Student: The target is enoyl-CoA hydratase from leotiomyceta: MSLQTAEQPNLIVSTTDDGIAILEMNRPRKRNALSQAFIDELTAALRHIDRTPTTFAVILTSSGPFSAGADLTELGALTTAEATRVGWLKDLDDAFSSFRKPILAAVRGFALGGGFELALMCDMIYASADARFGFPEITLGTLPGAGGTQRLTKTIGKQKAMELILTGTTTSATEMERLGVVNRVASSEEDVLEVAKTVARSIASFSAPAIGLAKQAVLAAETTTLKAGLEIERALYYSSFSLEDCREGVTAFKEKRKANVQHR

The starting nanobody is: QVQLVESGGGMVQPGGSLRLSCAASGFNLYYYNMSWVRRAPGKGPEWVSDIIAGLDVTWYADSVKGRFTISRDNAKNTLYLQMNSLKPEDTALYYCARIELNDDPDSDHWGQGTQVTVSS

In silico complex, binder last:
């Protein structure tokens, strides 16, 4: 018996009038498990959005729970040799790592295993009050394989990350907010998607190329020493001086008026 | 080999309570994602609640949140749905399901269901 009551695509893509793309994972009956086919749909959508000039930010969300993680049938079928040969989960990580626009996760239900890793691939995470997070992979005799050991540890530090990963325990949205993983927990009266939309709209009101440069600069901190990161920041900063939006922003500020953003 | 047998349904007045049971055999239900799903007369299936394999993570449809509680007793290999503050809208055939997290919709296992009727 299927929980699906109408024909709907596995990934619902929509765009608001003000240029916010909403990627809704729509396999709730399978708890939005990350099969290769579903990963292919996500990565294709991101590639398309990244090249769409009228889309300024992305929200990744779900009908039903955010995601239960990797497709266990596909995971159970892999040997070390085959996983290495095909680069299991590398394509998902590459797609998010190369994405140049802001991407926000709006999490409801749960984000577990690969599902939590998917949320961590986003630039910001907003969560409903009842949302749960965790890395249960140790209970299967494995570990987070899509960046969880790295991104979680860089965010919350070794000791707390070690506890979560080695015990496989889940954690509340409130605790993840306290640890700095979740940017804000929506109250029980708020829709987490609307919370994320408010933030995305604010970001989309600014110069898209400037937002892109700023995102690149923040991300450089994850992959460089401080000294190397400062050199990258400086180059991106000086690059922003050639933007028409930068000139307009400075002029509008001096004239005490709202800048006319042209995204160039 | 895999079997799921629901019980505990019946007729109850609005505001009442029922506890549904799902006896599992042929597998250890602790290690599997288990769900309750209901089908009201003339409607398609509606997901009600999940309990996640090996974890204390539960999740509920908005229509039942705060009134229904999913749980399991690993010693009895039995899944439960405690239903409180029942409403006429809760009238449905309730199914226990073992959900396989894959692309194959036919890989899931279902019980035959137990009827819950809420009426004065």
């Amino acid at each position: 018996m299927s929980l699906q009551t109408a024909e709907q695509p596995n990934l619902i893509v929509s765009t608001t009038d003000d240029g916010i793309a909403i990627l809704e994972m729509n396999r709730p009956r399978k708890r939005n498990a990350l099969s290769q086919a579903f990963i292919d749909e996500l990565t294709a959508a991101l590639r398309h959005i990244d090249r769409t000039p009228t889309t300024f930010a992305v929200i990744l969300t779900s009908s039903g729970p955010f995601s239960a993680g990797a497709d266990l049938t596909e995971l159970g079928a892999l040997t070390t040799a085959e996983a290495t040969r095909v680069g299991w989960l590398k394509d998902l990580d590459d797609a998010f790592s190369s994405f140049r626009k802001p991407i926000l996760a709006a999490v409801r239900g749960f984000a577990l295993g690969g599902g939590f890793e998917l949320a961590l691939m986003c630039d910001m995470i907003y969560a409903s009050a009842d949302a749960r997070f965790g890395f249960p992979e140790i209970t299967l005799g494995t570990l987070p394989g899509a960046g969880g050991t790295q991104r979680l540890t860089k965010t919350i530090g070794k000791q707390k990350a070690m506890e979560l990963i080695l015990t496989g325990t889940t954690t509340s949205a409130t605790e993840m907010e306290r640890l700095g993983v979740v940017n804000r927990v929506a109250s029980s009266e708020e829709d987490v998607l609307e919370v994320a939309k408010t933030v995305a709209r604010s970001i989309a009101s600014f110069s898209a190329p400037a937002i892109g440069l700023a995102k690149q600069a923040v991300l450089a901190a994850e992959t460089t020493t401080l000294k190397a990161g400062l050199e990258i920041e400086r180059a991106l900063y000086y690059s922003s001086f050639s933007l028409e939006d930068c000139r307009e922003g400075v002029t509008a500020f001096k004239e005490k008026r709202k800048a006319n953003v042209q995204h160039r | 080999q895999v079997q799921l047998v629901e019980s505990g349904g019946g007729m109850v007045q609005p505001g009442g309570s029922l506890r549904l049971s799902c006896a599992a055999s042929g597998f250890n239900l602790y290690y599997y994602n288990m769900s309750w799903v209901r089908r009201a007369p003339g409607k398609g299936p509606e997901w009600v609640s999940d309990i996640i394999a090996g974890l204390d993570v539960t999740w509920y449809a908005d229509s039942v949140k705060g009134r229904f509680t999913i749980s399991r007793d690993n010693a009895k290999n039995t899944l439960y749905l405690q239903m409180n503050s029942l409403k006429p809208e809760d009238t449905a055939l309730y199914y226990c399901a073992r959900i396989e997290l894959n692309d194959d919709p036919d890989s899931d296992h279902w019980g035959q269901g137990t009827q819950v009727t809420v009426s004065s």

Tutor: All structures and outcomes here come from comparing computed predictions, not from measurements.

Student: What does D104->W in the binder's CDR3 do?

Tutor: It is predicted to impair binding. D104 makes a backbone hydrogen bond with target K30. A bulky, uncharged ring may suit this basic patch poorly, but the mutant cannot be placed reliably, so its contacts are unknown.

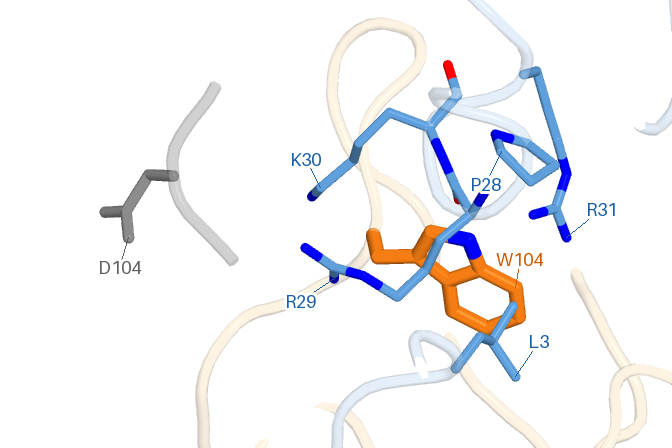
D104->W overlaid on the starting pose near target K30 and R31, with the old side chain gray, the new one orange and target residues blue. Throughout, dashed lines are the polar contacts of just the one model drawn; the text counts only contacts that most of the models share.

Student: And L101->P, in the same loop?

Tutor: It ranks far worse than the reference, our best design so far, which is still the starting one. L101 rests against target K30 and R31 and shares a backbone hydrogen bond with target L72. The mutant's pose is uncertain, but proline lacks a backbone NH and restricts the loop, which could disrupt that pairing.

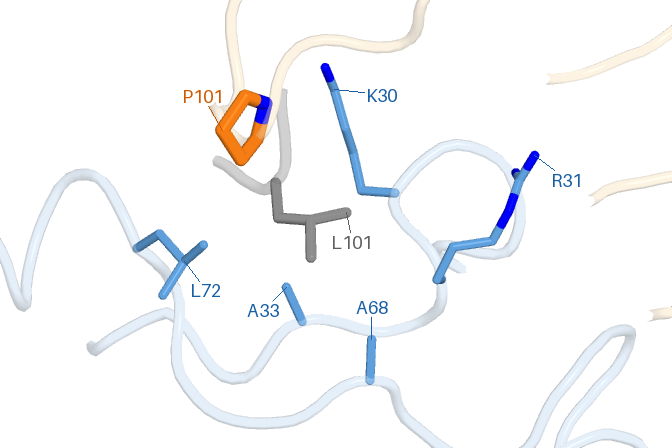
L101->P with target K30, R31 and L72.

Student: What about S107->D, also in CDR3?

Tutor: It comes out behind in the prediction. S107 grazes target K30, while aspartate finds no lasting partner despite its complementary charge. The contacts leave the loss unexplained.

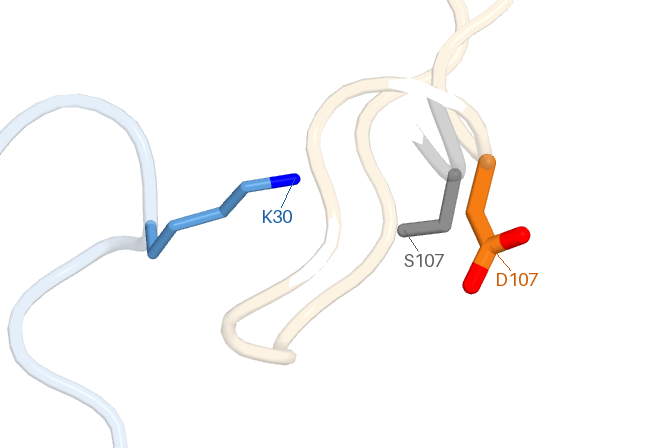
S107->D with target K30.

Student: Next door, how does D108->I fare?

Tutor: It is predicted to be strongly deleterious. D108 forms salt bridges with target R29 and K30, which isoleucine cannot do. Losing the charge is a likely cause, though no dependable pose emerges.

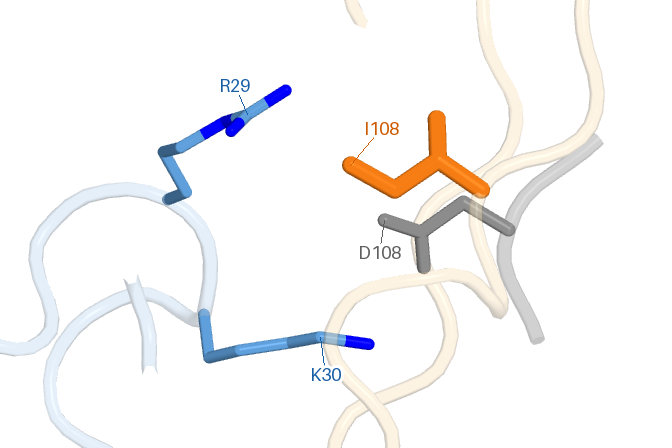
D108->I with target R29 and K30.

Student: And I99->Q, early in CDR3?

Tutor: This mutant ranks far worse. I99 only brushes target R29, K30 and R31, and the mutant's placement is unreliable. Such light contacts don't explain the drop; perhaps isoleucine supports the loop's shape.

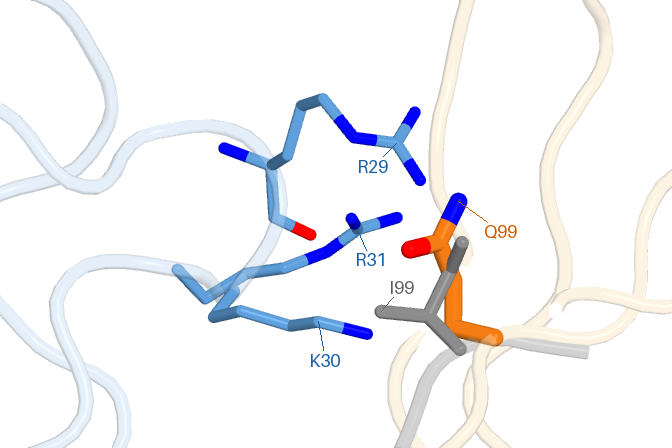
I99->Q with target R29, K30 and R31.

Student: What happens with N33->F in CDR1?

Tutor: It is predicted to improve binding and becomes the reference. N33 has no stable target contact, whereas phenylalanine lies against target A68 and F110, plausibly filling a hydrophobic gap. Binder L101 also reaches A68, and binder N102 and S107 gain hydrogen bonds to target K30, although framework W110 loses its bond to target M1.

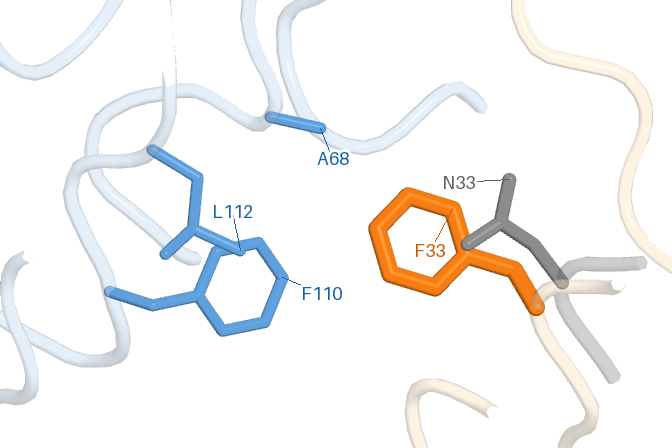
N33->F with target A68, F110 and L112.

Student: Suppose V57->L in CDR2 comes with I99->Q and D108->E in CDR3?

Tutor: Together they rank worse. L57 keeps valine's contact with target R132 but loses target T170, and Q99 makes only glancing contacts. E108 bridges to target R29 and K30, where the reference's D108 reaches only K30, but binder N102 and S107 lose their bonds to K30. I99->Q is a suspect, given its result alone, though the others may contribute.

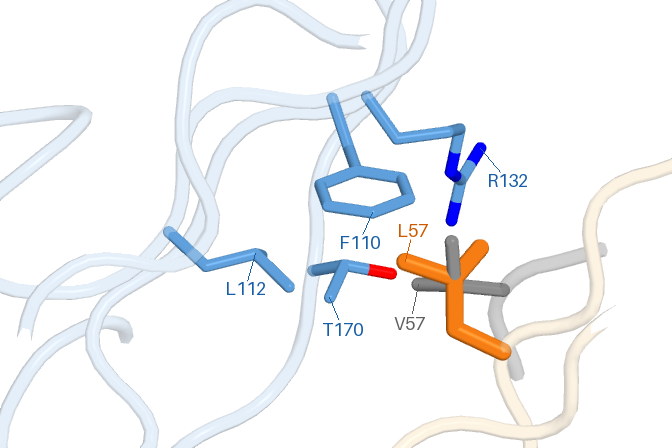
V57->L with target F110, R132 and T170.

Student: What about Y30->L in CDR1?

Tutor: It is predicted to be neutral. Neither side chain steadily engages the target, which probably explains the tolerance. The reference keeps Y30.

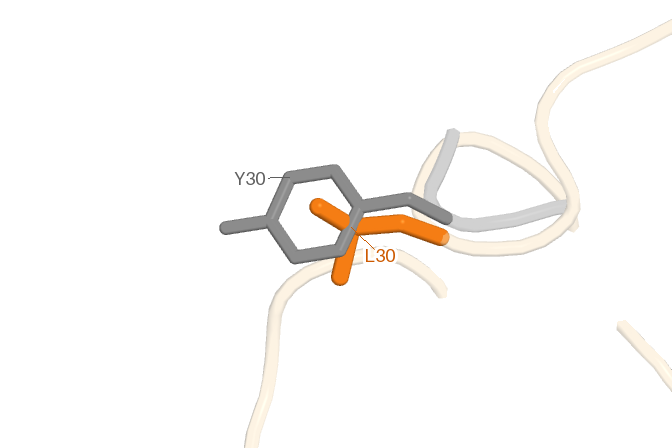
Y30->L, with no target residue near enough to draw.

Student: And F33->Y in CDR1, with D56->Y and V57->T in CDR2?

Tutor: The combination is predicted to impair binding. Y33 retains target A68 and F110 and adds R31. Y56 loses aspartate's faint touch on target T170, while T57 trades packing against T170 for a hydrogen bond. Elsewhere, binder V37 and L55 lose target L3 and P136, respectively. Reduced nonpolar packing may be the cost, but no single edit can be blamed.

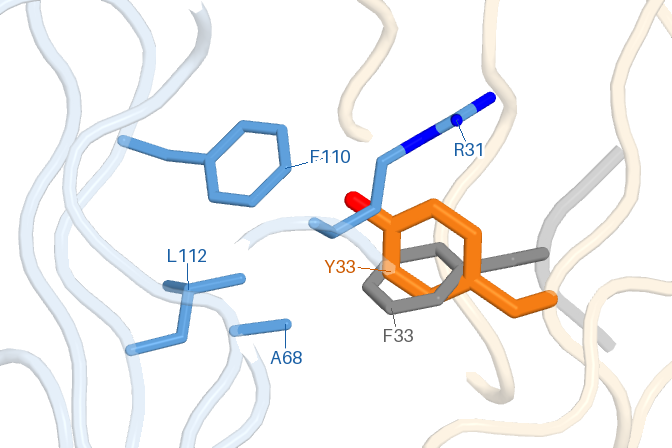
F33->Y with target R31, A68 and F110.

Student: Back in CDR3, what does S107->K do?

Tutor: It comes out behind in the prediction. In the current reference, S107 hydrogen-bonds to target K30; lysine holds no steady contact. Binder N102 and D103 also lose bonds to target K30 and S35, respectively, although new salt bridges form elsewhere. Since both charges fare worse at 107, a small neutral residue may fit best.

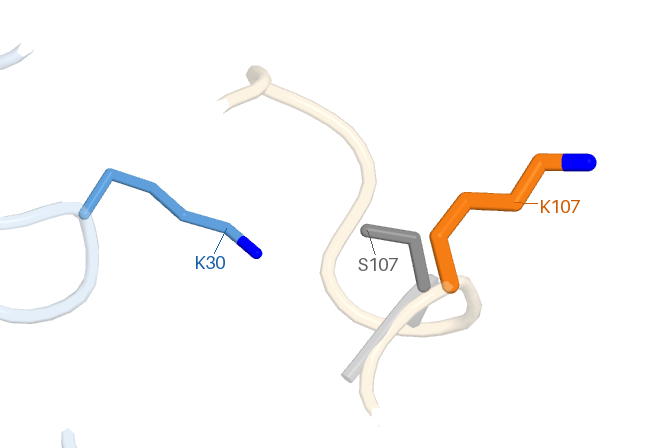
S107->K with target K30.

Student: How about L101->I?

Tutor: It is predicted to be beneficial and is carried forward. Isoleucine keeps leucine's contacts with target R31 and A68, and also nestles against target L72, with a hydrogen bond between their backbones. Branching closer to the backbone may improve the fit while preserving the NH that proline lacks.

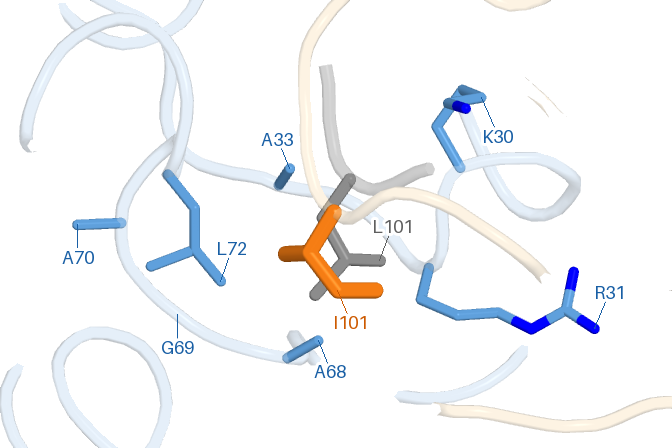
L101->I with target R31, A68 and L72.

Student: What if CDR3 takes N102->T, D103->W and P105->D together?

Tutor: The mutant ranks about the same, so the reference stands. T102 keeps the hydrogen bond to target T73 but exchanges target K30 for D71. W103 gives up a salt bridge to target R27 and a hydrogen bond to target S35, instead spreading across target N10, R27, S35 and F38. Where P105 skims target Q4 and K30, D105 forms salt bridges with target R27 and R29. Gains and losses may cancel.

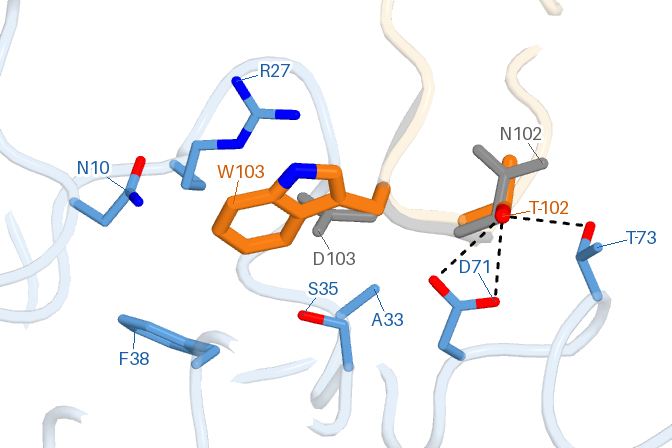
D103->W and N102->T with target R27, F38, D71 and T73.

Student: And N102->T alone?

Tutor: It is predicted to be deleterious. Again threonine bonds to target D71 and T73 instead of K30 and T73, suggesting that asparagine's reach to K30 matters. By inference, the other two edits together offset this cost in the previous mutant.

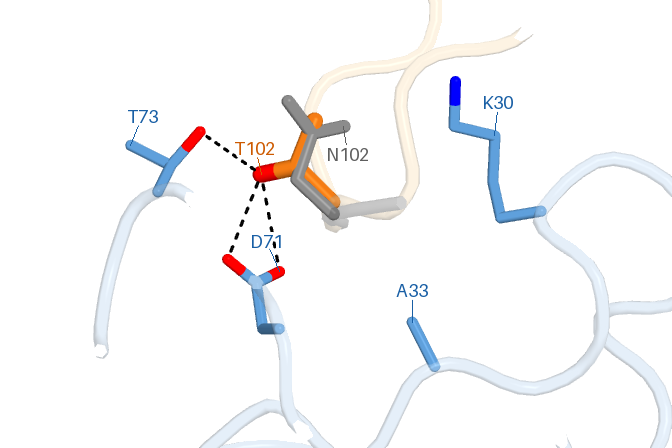
N102->T with target K30, D71 and T73.

Student: What about G54->S in CDR2, with D103->W and P105->D?

Tutor: This mutant comes out ahead in the prediction and becomes the reference. W103 again covers target N10, R27, S35 and F38, while D105 supplies the salt bridge to R27 that D103 provided. The loop thus seems to gain packing without sacrificing charge pairing. S54, like glycine, has no steady target contact, but nearby binder L55 gains a backbone hydrogen bond to target T170, and binder V57 replaces I52 against target F110. The individual contributions remain unresolved.

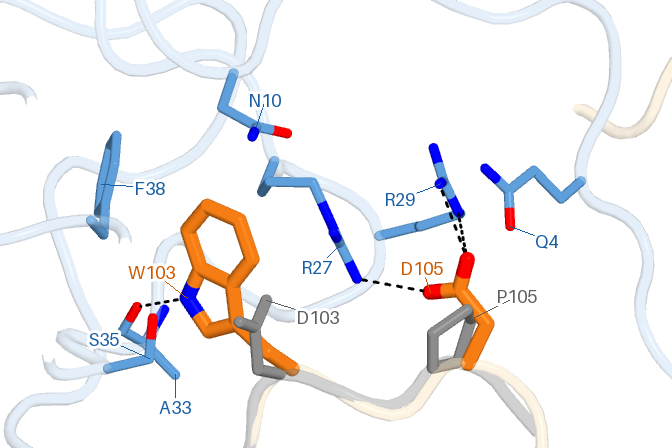
D103->W and P105->D with target N10, R27, S35 and F38.

Student: Which design is best overall?

Tutor: That one, carrying N33->F, G54->S, L101->I, D103->W and P105->D. It ranks far better than the start, and its interface is predicted with confidence: QVQLVESGGGMVQPGGSLRLSCAASGFNLYYYFMSWVRRAPGKGPEWVSDIIASLDVTWYADSVKGRFTISRDNAKNTLYLQMNSLKPEDTALYYCARIEINWDDDSDHWGQGTQVTVSS

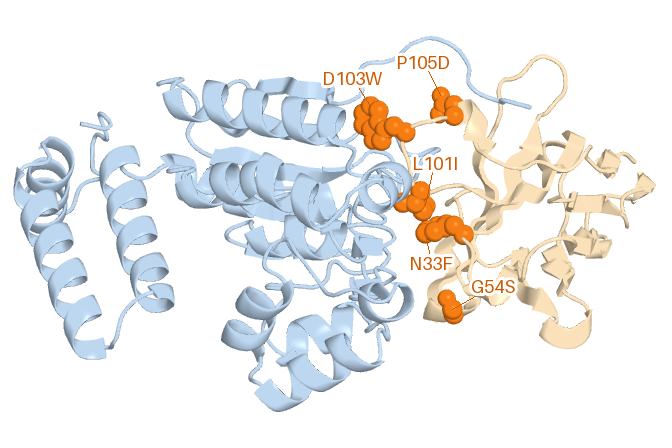
The final complex, with the target pale blue, the binder pale orange and the changed side chains as orange spheres.

Student: So what does this target want from a binder?

Tutor: The predictions favor acidic partners for its basic loop: binder D105 for target R27, D108 for K30 and D50 for R31. They also favor neutral hydrogen-bonding residues near target K30, namely asparagine at binder position 102 and serine at 107.

For packing, they favor phenylalanine at 33 against target A68 and F110, isoleucine at 101 against target L72, and, alongside D105 and S54, tryptophan at 103 against target F38. Binder L55, V57 and W59 extend the modelled interface through CDR2, while framework V37, P45 and W110 meet the target's N-terminus.

The predictions disfavor proline at binder position 101, glutamine at 99, threonine at 102, tryptophan at 104, either charge at 107, and isoleucine in place of the acid at 108.